# Mutating a minibinder against a DUF2087 domain-containing protein

The target is a DUF2087 domain-containing protein from Nocardiopsaceae.

Target sequence: MPHPTQIVSSLADPDRLELYARVVGAGAGGLPAEEVRARGSRGRRDMSRLVEAGLVREEGDRLVCVPEVFSAALEEHRPVRRDPVDALFHEGRLSALPARRELRARVFARITDRFFAPGATYTEKQVNAALRSCCDDHSAMRRHLVDEGYLTRDDDGSAYRVVEA

Starting binder: MTNEEFLEFLAKFSDDDDPTLKRLAERFFEYLDRVISNGDPDDAYALVEILHEIVIYVREAQKR

Structure prediction before any mutation:
């Protein structure tokens, strides 16, 4: 599996980063490889680099994103000082809300920091969309974040904001 | 492609006013700057984790 630094270096080139972004944006159906090859030797080189890094694979005549490469690289090269909160997330999703209050608070803080910028205002739909990417029950998590003081909601329920320290 | 152009490109696969994607990208470039400056392997791990979060978020949004 590629080392995390190899993944980072593979995306450090602006043209490769753009190609990777196009493959991600194409979704599960993938990006037509012909679009990349039509760009000549540069396109073929960039495609080869992303494939070698494990970020992309060829499926027939299309390029598809390989999101598993990130977790596989991290698991193989796992840091010595691992935050126990990280073990609760699998493929970016929270598997269960922990029973210990201290650990729950760290989960809430992690999710808030991941998705919500201090000073920004979010609609409930936007909060739900963010939380849906990491939680099966996004409505319950939204309620937890408000109840535990990580987000505030306006009196009329129209807007959410990060509680700033 | 600049970092800002990358954010703009990904944003076309979500709403124009997607502040969550903006937040994820801000974190990505913050850690990218730290990797360049410090070379600490922990920063590279964090950067890869943020990339993973971005890809998951974008793919979840595409299910709509």
């Amino acid at each position: 599996m590629p080392h995390p630094t190899q993944i980072v270096s593979s995306l450090a080139d602006p043209d490769r980063l753009e190609l990777y972004a196009r493959v991600v944006g194409a979704g599960a159906g993938g990006l037509p490889a012909e679009e990349v090859r039509a760009r000549g030797s540069r396109g073929r080189r960039d495609m080869s680099r992303l494939v070698e890094a494990g970020l992309v694979r060829e499926e027939g005549d299309r390029l598809v994103c390989v999101p598993e490469v990130f977790s596989a690289a991290l698991e193989e090269h796992r840091p010595v000082r691992r935050d126990p909160v990280d073990a609760l997330f699998h493929e970016g999703r929270l598997s269960a809300l922990p029973a210990r209050r201290e650990l729950r608070a760290r989960v809430f803080a992690r999710i808030t920091d991941r998705f919500f910028a201090p000073g920004a205002t979010y609609t409930e739909k936007q909060v739900n969309a963010a939380l849906r990417s990491c939680c099966d029950d996004h409505s319950a998590m939204r309620r937890h974040l408000v109840d535990e003081g990580y987000l505030t909601r306006d009196d009329d329920g129209s807007a959410y904001r990060v509680v700033e320290a | 492609m600049t970092n800002e152009e990358f954010l703009e490109f990904l944003a076309k696969f979500s709403d124009d006013d997607d502040p969550t994607l903006k937040r994820l990208a801000e974190r990505f470039f913050e850690y990218l700057d730290r990797v360049i400056s410090n070379g600490d392997p922990d920063d590279a791990y964090a950067l890869v984790e943020i990339l993973h979060e971005i890809v998951i978020y974008v793919r979840e949004a595409q299910k709509r």

Every structure and outcome below is a computed prediction, and none is a laboratory measurement.

Mutant 1. The binder mutation p.Thr20Ile is predicted to improve binding. In helix 2, threonine touches target Phe115 and Ala130, while isoleucine also reaches Phe116, Tyr122 and Gln126. A larger nonpolar side chain probably fills this aromatic patch more fully. This mutant becomes the running best.

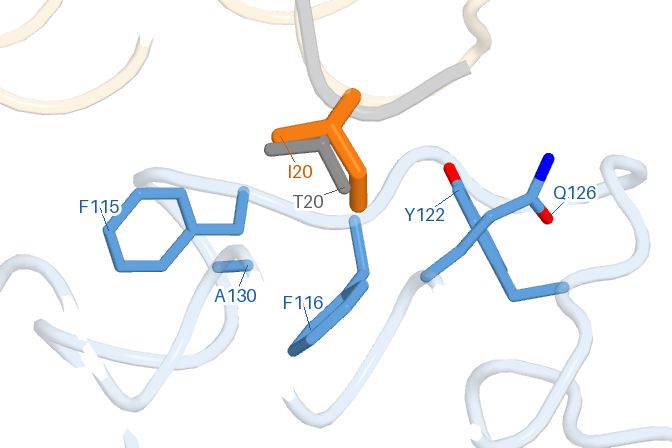
Binder p.Thr20Ile is shown with the old side chain gray, the new one orange, and target Phe115, Phe116, Tyr122, Gln126 and Ala130 blue. In every panel, a dashed line is a polar contact in that particular model; a bond that most other predictions lack is treated as absent in the text.

Mutant 2. Together, p.Glu49Gln and p.Glu53Phe are predicted to impair binding severely and are discarded. In helix 3, Glu49 rests on target Leu74 and Glu53 forms a salt bridge with target Arg114. Losing that charge pair may matter, but the mutant cannot be placed reliably, so its contacts are unknown.

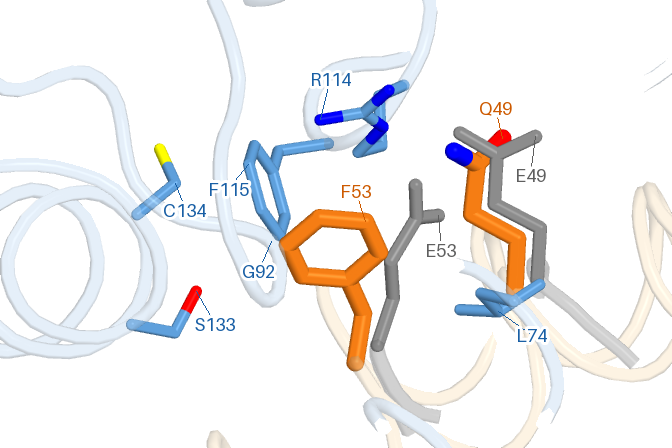
Binder p.Glu49Gln and p.Glu53Phe appear with target Leu74, Arg114 and Phe115.

Mutant 3. With p.Phe13Val and p.Arg59Val, predicted binding is essentially unchanged, and neither is kept. In a binder loop, Val13 retains phenylalanine's contacts with target Ala21 and Val24 and adds Gly25, suggesting the ring is dispensable. In helix 3, Val59 only grazes target Cys65, against which arginine lay.

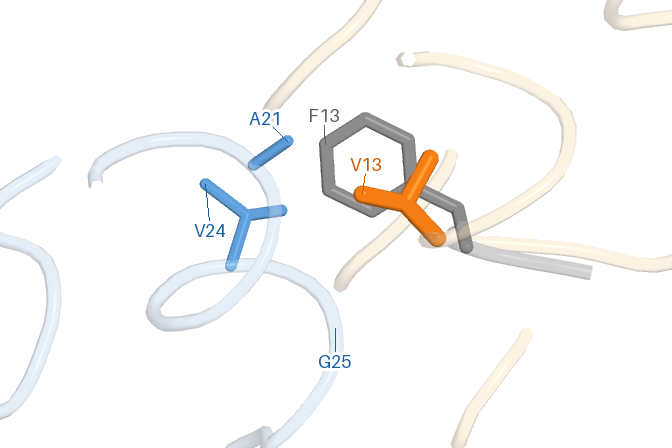
Binder p.Phe13Val is drawn with target Ala21, Val24 and Gly25.

Mutant 4. Combining p.Arg23Ile with p.Arg64Tyr is predicted to impair binding, so the running best stands. Arg23, in helix 2, makes a salt bridge and a backbone hydrogen bond with target Asp113 and lies along Phe115, Phe116 and Ala117. Isoleucine keeps only Ala117. That loss is the likelier cause, since at the binder's tail Tyr64 escapes a like charge, target Lys125, and meets Arg132.

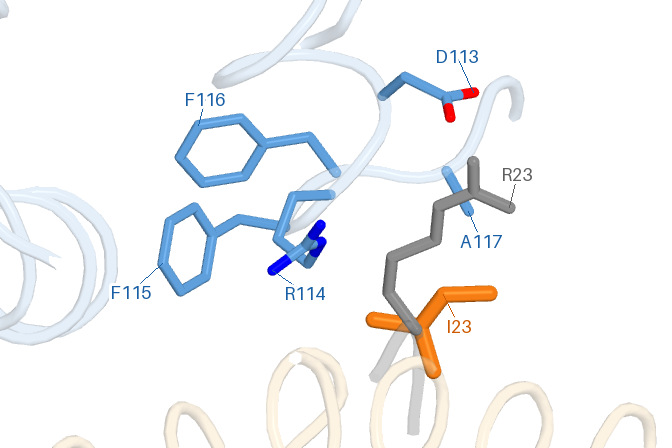
Binder p.Arg23Ile appears with target Asp113 through Ala117.

Mutant 5. On its own, p.Glu53Ile is predicted to impair binding and is dropped. Isoleucine still touches target Arg114 and adds Phe115, but cannot form glutamate's salt bridge. Extra nonpolar contact seems a poor exchange for a negative charge beside this arginine.

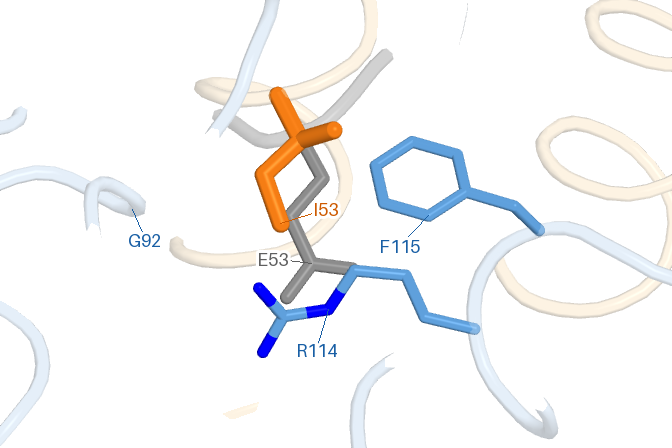
Binder p.Glu53Ile is shown with target Gly92, Arg114 and Phe115.

Mutant 6. Predicted binding holds steady with p.His52Glu, which is not adopted. Histidine, in helix 3, touches target Phe70, Ser71 and Glu91. Glutamate keeps these neighbors and hydrogen bonds to both the side chain and backbone of Ser71. The cost of placing a charge near target Glu91 may offset those bonds.

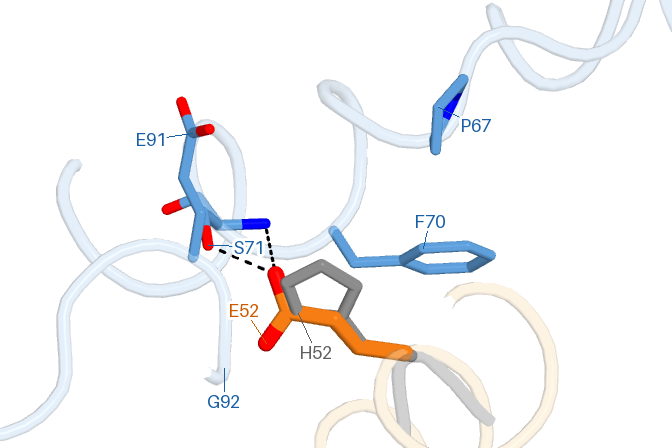
Binder p.His52Glu is drawn with target Phe70, Ser71 and Glu91.

Mutant 7. The pair p.Glu5Arg and p.Glu60Gly is predicted to impair binding and is set aside. Either residue at position 5, in helix 1, merely brushes target Pro14. Gly60 loses glutamate's packing and salt bridge with target Arg132, and glycine may also loosen helix 3. Position 60 is the stronger suspect, though its effect is not isolated.

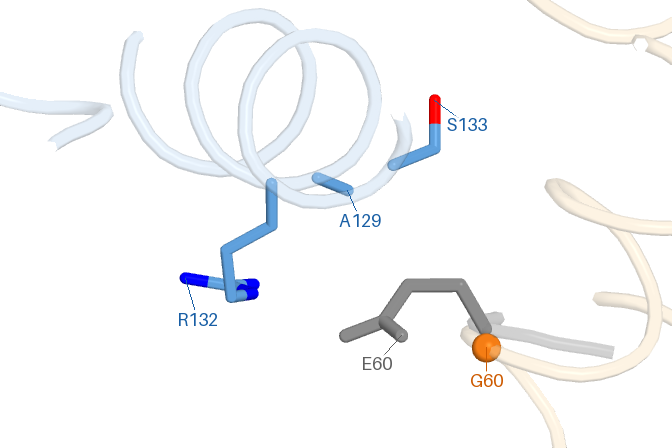
Binder p.Glu60Gly appears with target Ala129, Arg132 and Ser133.

Mutant 8. Introducing p.His52Gln and p.Arg64Gln is predicted to improve binding, and both join the running best. Gln52 stays against target Phe70 and hydrogen bonds to Ser71 without adding a charge. Gln64 removes a positive charge near target Lys125 and settles against Arg132. Neutral polar side chains plausibly suit both sites, but the credit cannot be divided.

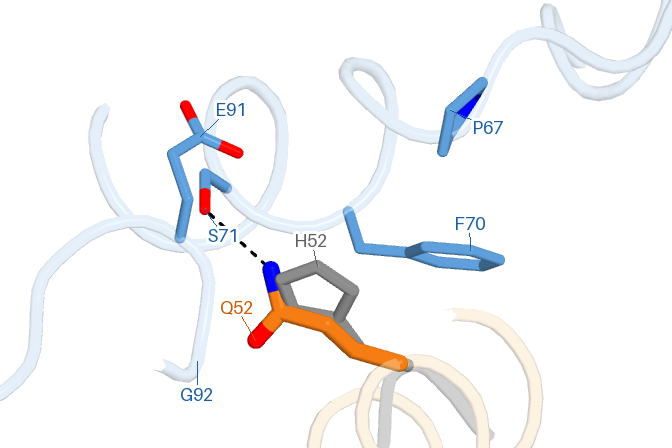
Binder p.His52Gln is shown with target Phe70, Ser71 and Glu91.

Mutant 9. The trio p.Arg23Phe, p.Glu49Asp and p.Gln64Met is predicted to impair binding greatly, and none is retained. Phe23 lies along target Arg114 through Ala117 but forfeits both bonds to Asp113. Asp49 leaves target Leu74 for a salt bridge with Arg114, while Met64 stays on target Arg132. The new charge pair does not rescue the combination, and no single culprit is established.

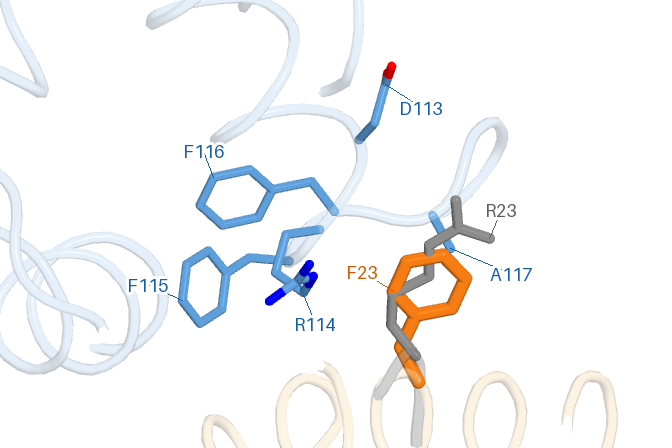
Binder p.Arg23Phe is drawn with target Asp113 through Ala117.

Mutant 10. Pairing p.Arg23Tyr with p.Glu60Asp is predicted to impair binding sharply, leaving the running best in place. Tyrosine covers target Arg114 through Ala117 but lacks arginine's bonds to Asp113. The shorter Asp60 scarcely reaches target Arg132 and Ser133, where glutamate rested. Either loss could contribute.

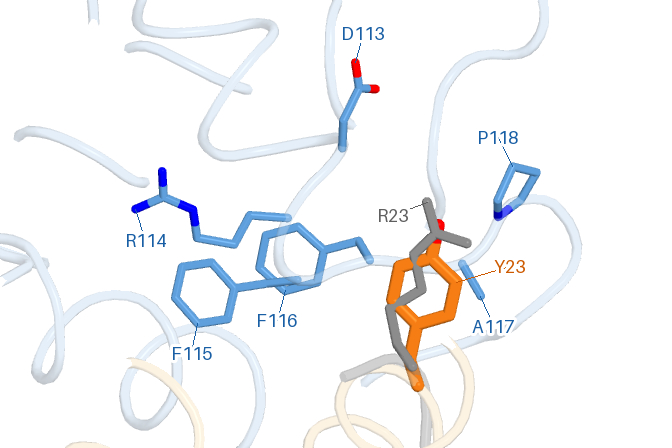
Binder p.Arg23Tyr appears with target Asp113 through Pro118.

Mutant 11. Jointly, p.Ala44Val and p.Glu53His are predicted to impair binding and are not carried forward. Position 44, in helix 3, shifts from target Thr5 to Pro4. His53 touches target Gly92 and replaces the salt bridge to Arg114 with a hydrogen bond. This fits the preference for an acid suggested by mutant 5, although valine may share responsibility.

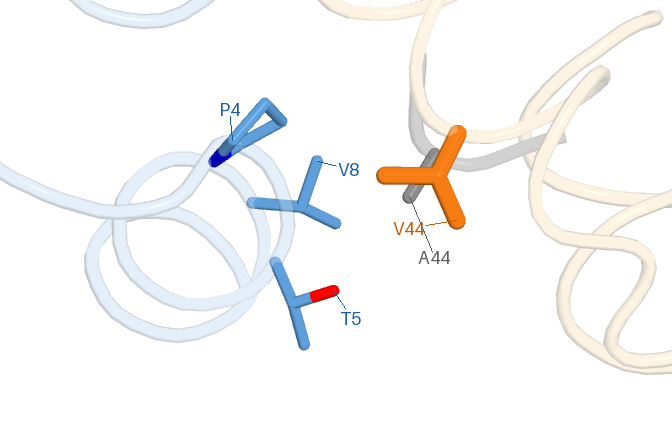
Binder p.Ala44Val is shown with target Pro4, Thr5 and Val8.

Mutant 12. Alone, p.Arg23Tyr is predicted to impair binding severely and is rejected. Here tyrosine keeps the backbone hydrogen bond to target Asp113 and adds contact with Arg114, but the salt bridge disappears. Binder Ile56 and Glu60 also lose target Gly92 and Arg132, respectively. In this background one mutation suffices for a large penalty, perhaps through these losses combined.

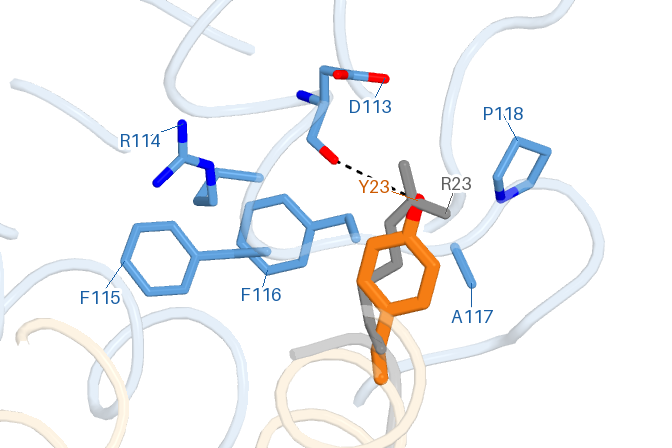
Binder p.Arg23Tyr is drawn with target Asp113 through Pro118.

Mutant 13. The mutations p.Phe9Ala and p.Leu51Met are predicted to improve binding, giving a new running best. Ala9, in helix 1, gives up target Glu18 but keeps Ala21. In helix 3, Leu51 touches only target Phe70, whereas methionine also reaches Leu11 and Tyr20. Its long, flexible chain may fit this hydrophobic cluster better, though removing the ring at position 9 could also help.

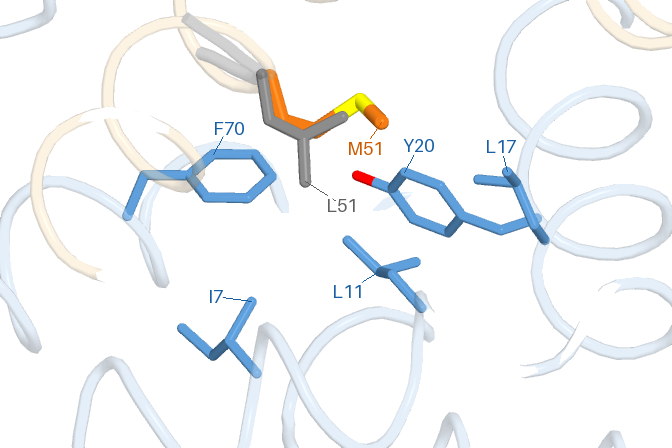
Binder p.Leu51Met appears with target Leu11, Tyr20 and Phe70.

Mutant 14. Adding p.Met51Ile and p.Arg59Trp is predicted to impair binding, so neither stays. Ile51 keeps target Phe70 but loses Leu11 and Tyr20. Trp59 retains arginine's contact with target Pro67, adds Gly27, Ala28 and Cys65, and hydrogen bonds to the Val24 backbone. Reach at position 51 may outweigh those gains, or tryptophan's bulk may carry its own cost.

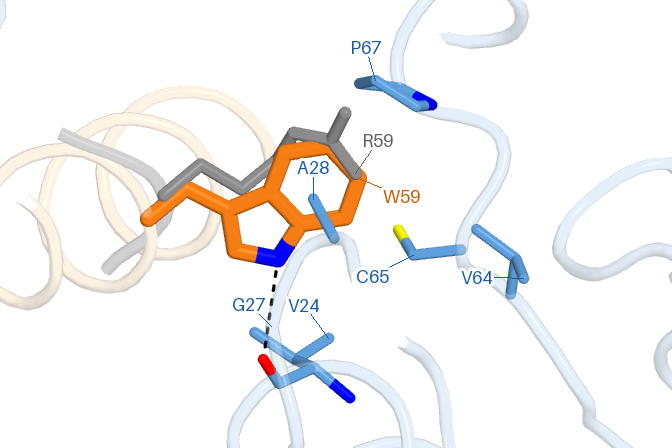
Binder p.Arg59Trp is shown with target Val24, Gly27, Ala28, Cys65 and Pro67.

Mutant 15. On the current running best, p.Arg23Tyr and p.Glu60Asp leave predicted binding about the same and are not kept. As in mutant 10, tyrosine loses the bonds to target Asp113 and aspartate withdraws from target Arg132 and Ser133. Contacts appear elsewhere, including binder Val35 with target Val8, but they do not clearly explain why the earlier penalty vanishes. The surrounding sequence evidently matters.

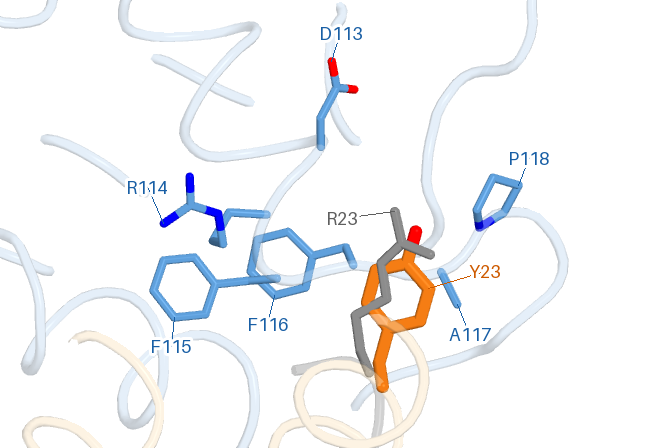
Binder p.Arg23Tyr is pictured with target Asp113 through Pro118.

Mutant 16. Taken together, p.Leu24Arg and p.Arg59Lys are predicted to impair binding and are dropped. Leu24, in helix 2, leans on target Arg114 and Phe115. Arginine bonds to the Arg114 backbone but loses Phe115, while Lys59 leaves target Pro67 and only skims Cys65. Reduced nonpolar packing at either site could be responsible.

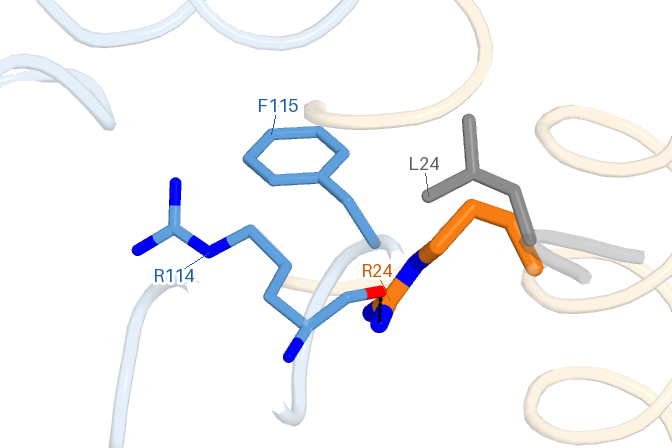
Binder p.Leu24Arg appears with target Arg114 and Phe115.

Mutant 17. With p.Pro19Val, p.Arg23Tyr and p.Ala44Val, predicted binding hardly changes, and the running best remains. Val19, in helix 2, keeps target Tyr122 but loses Gln126. Tyr23 again trades the bonds to target Asp113 for contact with Arg114. Val44 meets target Pro4, whereas alanine only grazed Thr5 and Val8. Tyrosine again seems tolerable in this background.

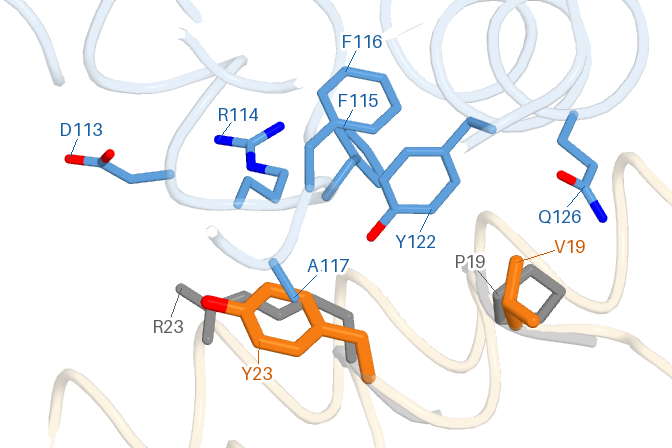
Binder p.Arg23Tyr and p.Pro19Val are drawn with target Asp113 through Ala117, Tyr122 and Gln126.

Mutant 18. The combination p.Pro19Val, p.Asp40Glu and p.Tyr57Phe is predicted to improve binding and becomes the running best. Position 19 still touches target Tyr122 and Gln126, loop position 40 still has no stable partner, and position 57, in helix 3, still meets target Ala129, Ala130 and Ser133. These unchanged contacts do not explain the gain. New contacts elsewhere may contribute, including a hydrogen bond from binder Asp16 to target Gln126.

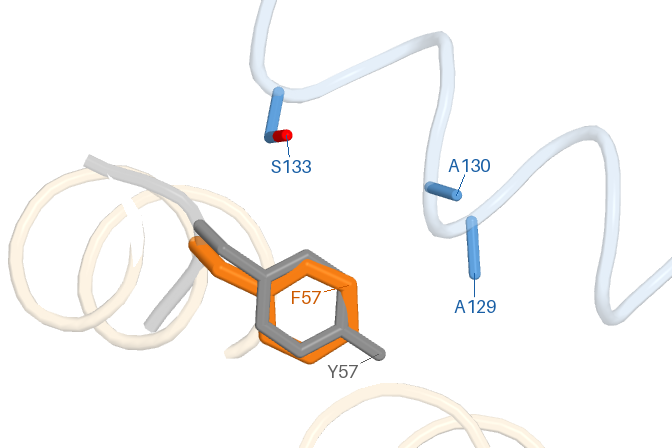
Binder p.Tyr57Phe is shown with target Ala129, Ala130 and Ser133.

Mutant 19. Little change in binding is predicted for p.Arg27Lys with p.Glu60Asp, and neither is adopted. Lys27, in helix 2, preserves the salt bridge to target Asp113 while shedding both packing and likely repulsion with Arg114, effects that may cancel. Asp60 again makes only glancing contact with target Arg132 and Ser133.

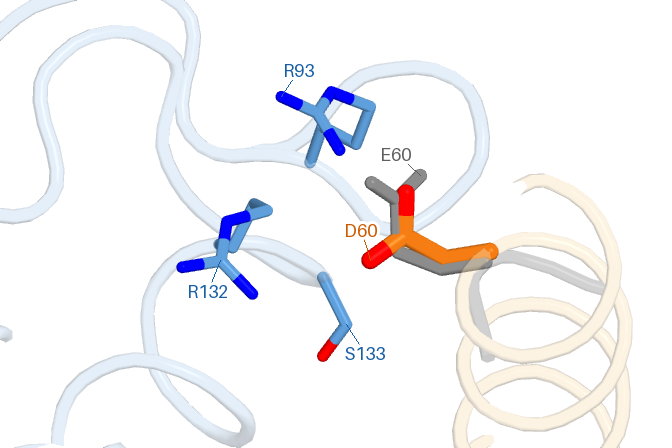
Binder p.Glu60Asp appears with target Arg93, Arg132 and Ser133.

The overall best is mutant 18, which has a confidently modelled interface and is predicted to bind far better than the starting binder. It carries p.Phe9Ala, p.Pro19Val, p.Thr20Ile, p.Asp40Glu, p.Leu51Met, p.His52Gln, p.Tyr57Phe and p.Arg64Gln.

Final binder: MTNEEFLEALAKFSDDDDVILKRLAERFFEYLDRVISNGEPDDAYALVEIMQEIVIFVREAQKQ

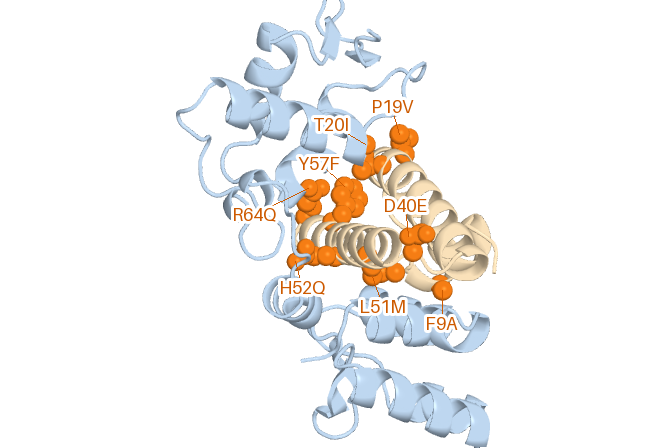
The final complex shows the target in pale blue, the binder in pale orange, and side chains that differ from the start as orange spheres.

Against this target, the predictions favor nonpolar side chains that reach into two hydrophobic patches. Binder Ile20, the only individually isolated gain, fills the patch around target Phe115, Phe116, Tyr122 and Ala130, flanked by binder Leu24 and Phe57. Binder Val48, Met51 and Val55 cover the patch around target Phe70, with methionine reaching more residues than leucine or isoleucine.

Among polar binder positions, the predictions favor glutamate at 53 beside target Arg114, although their salt bridge is absent from the final model, and glutamines at 52 and 64, which help as a pair. Arginine is the safest choice at 23, facing target Asp113, since tyrosine is very costly in one background and tolerated in another. The predictions argue against hydrophobic replacements at 53 and, less certainly because other mutations accompany them, against glycine at 60, arginine at 24 and isoleucine at 51.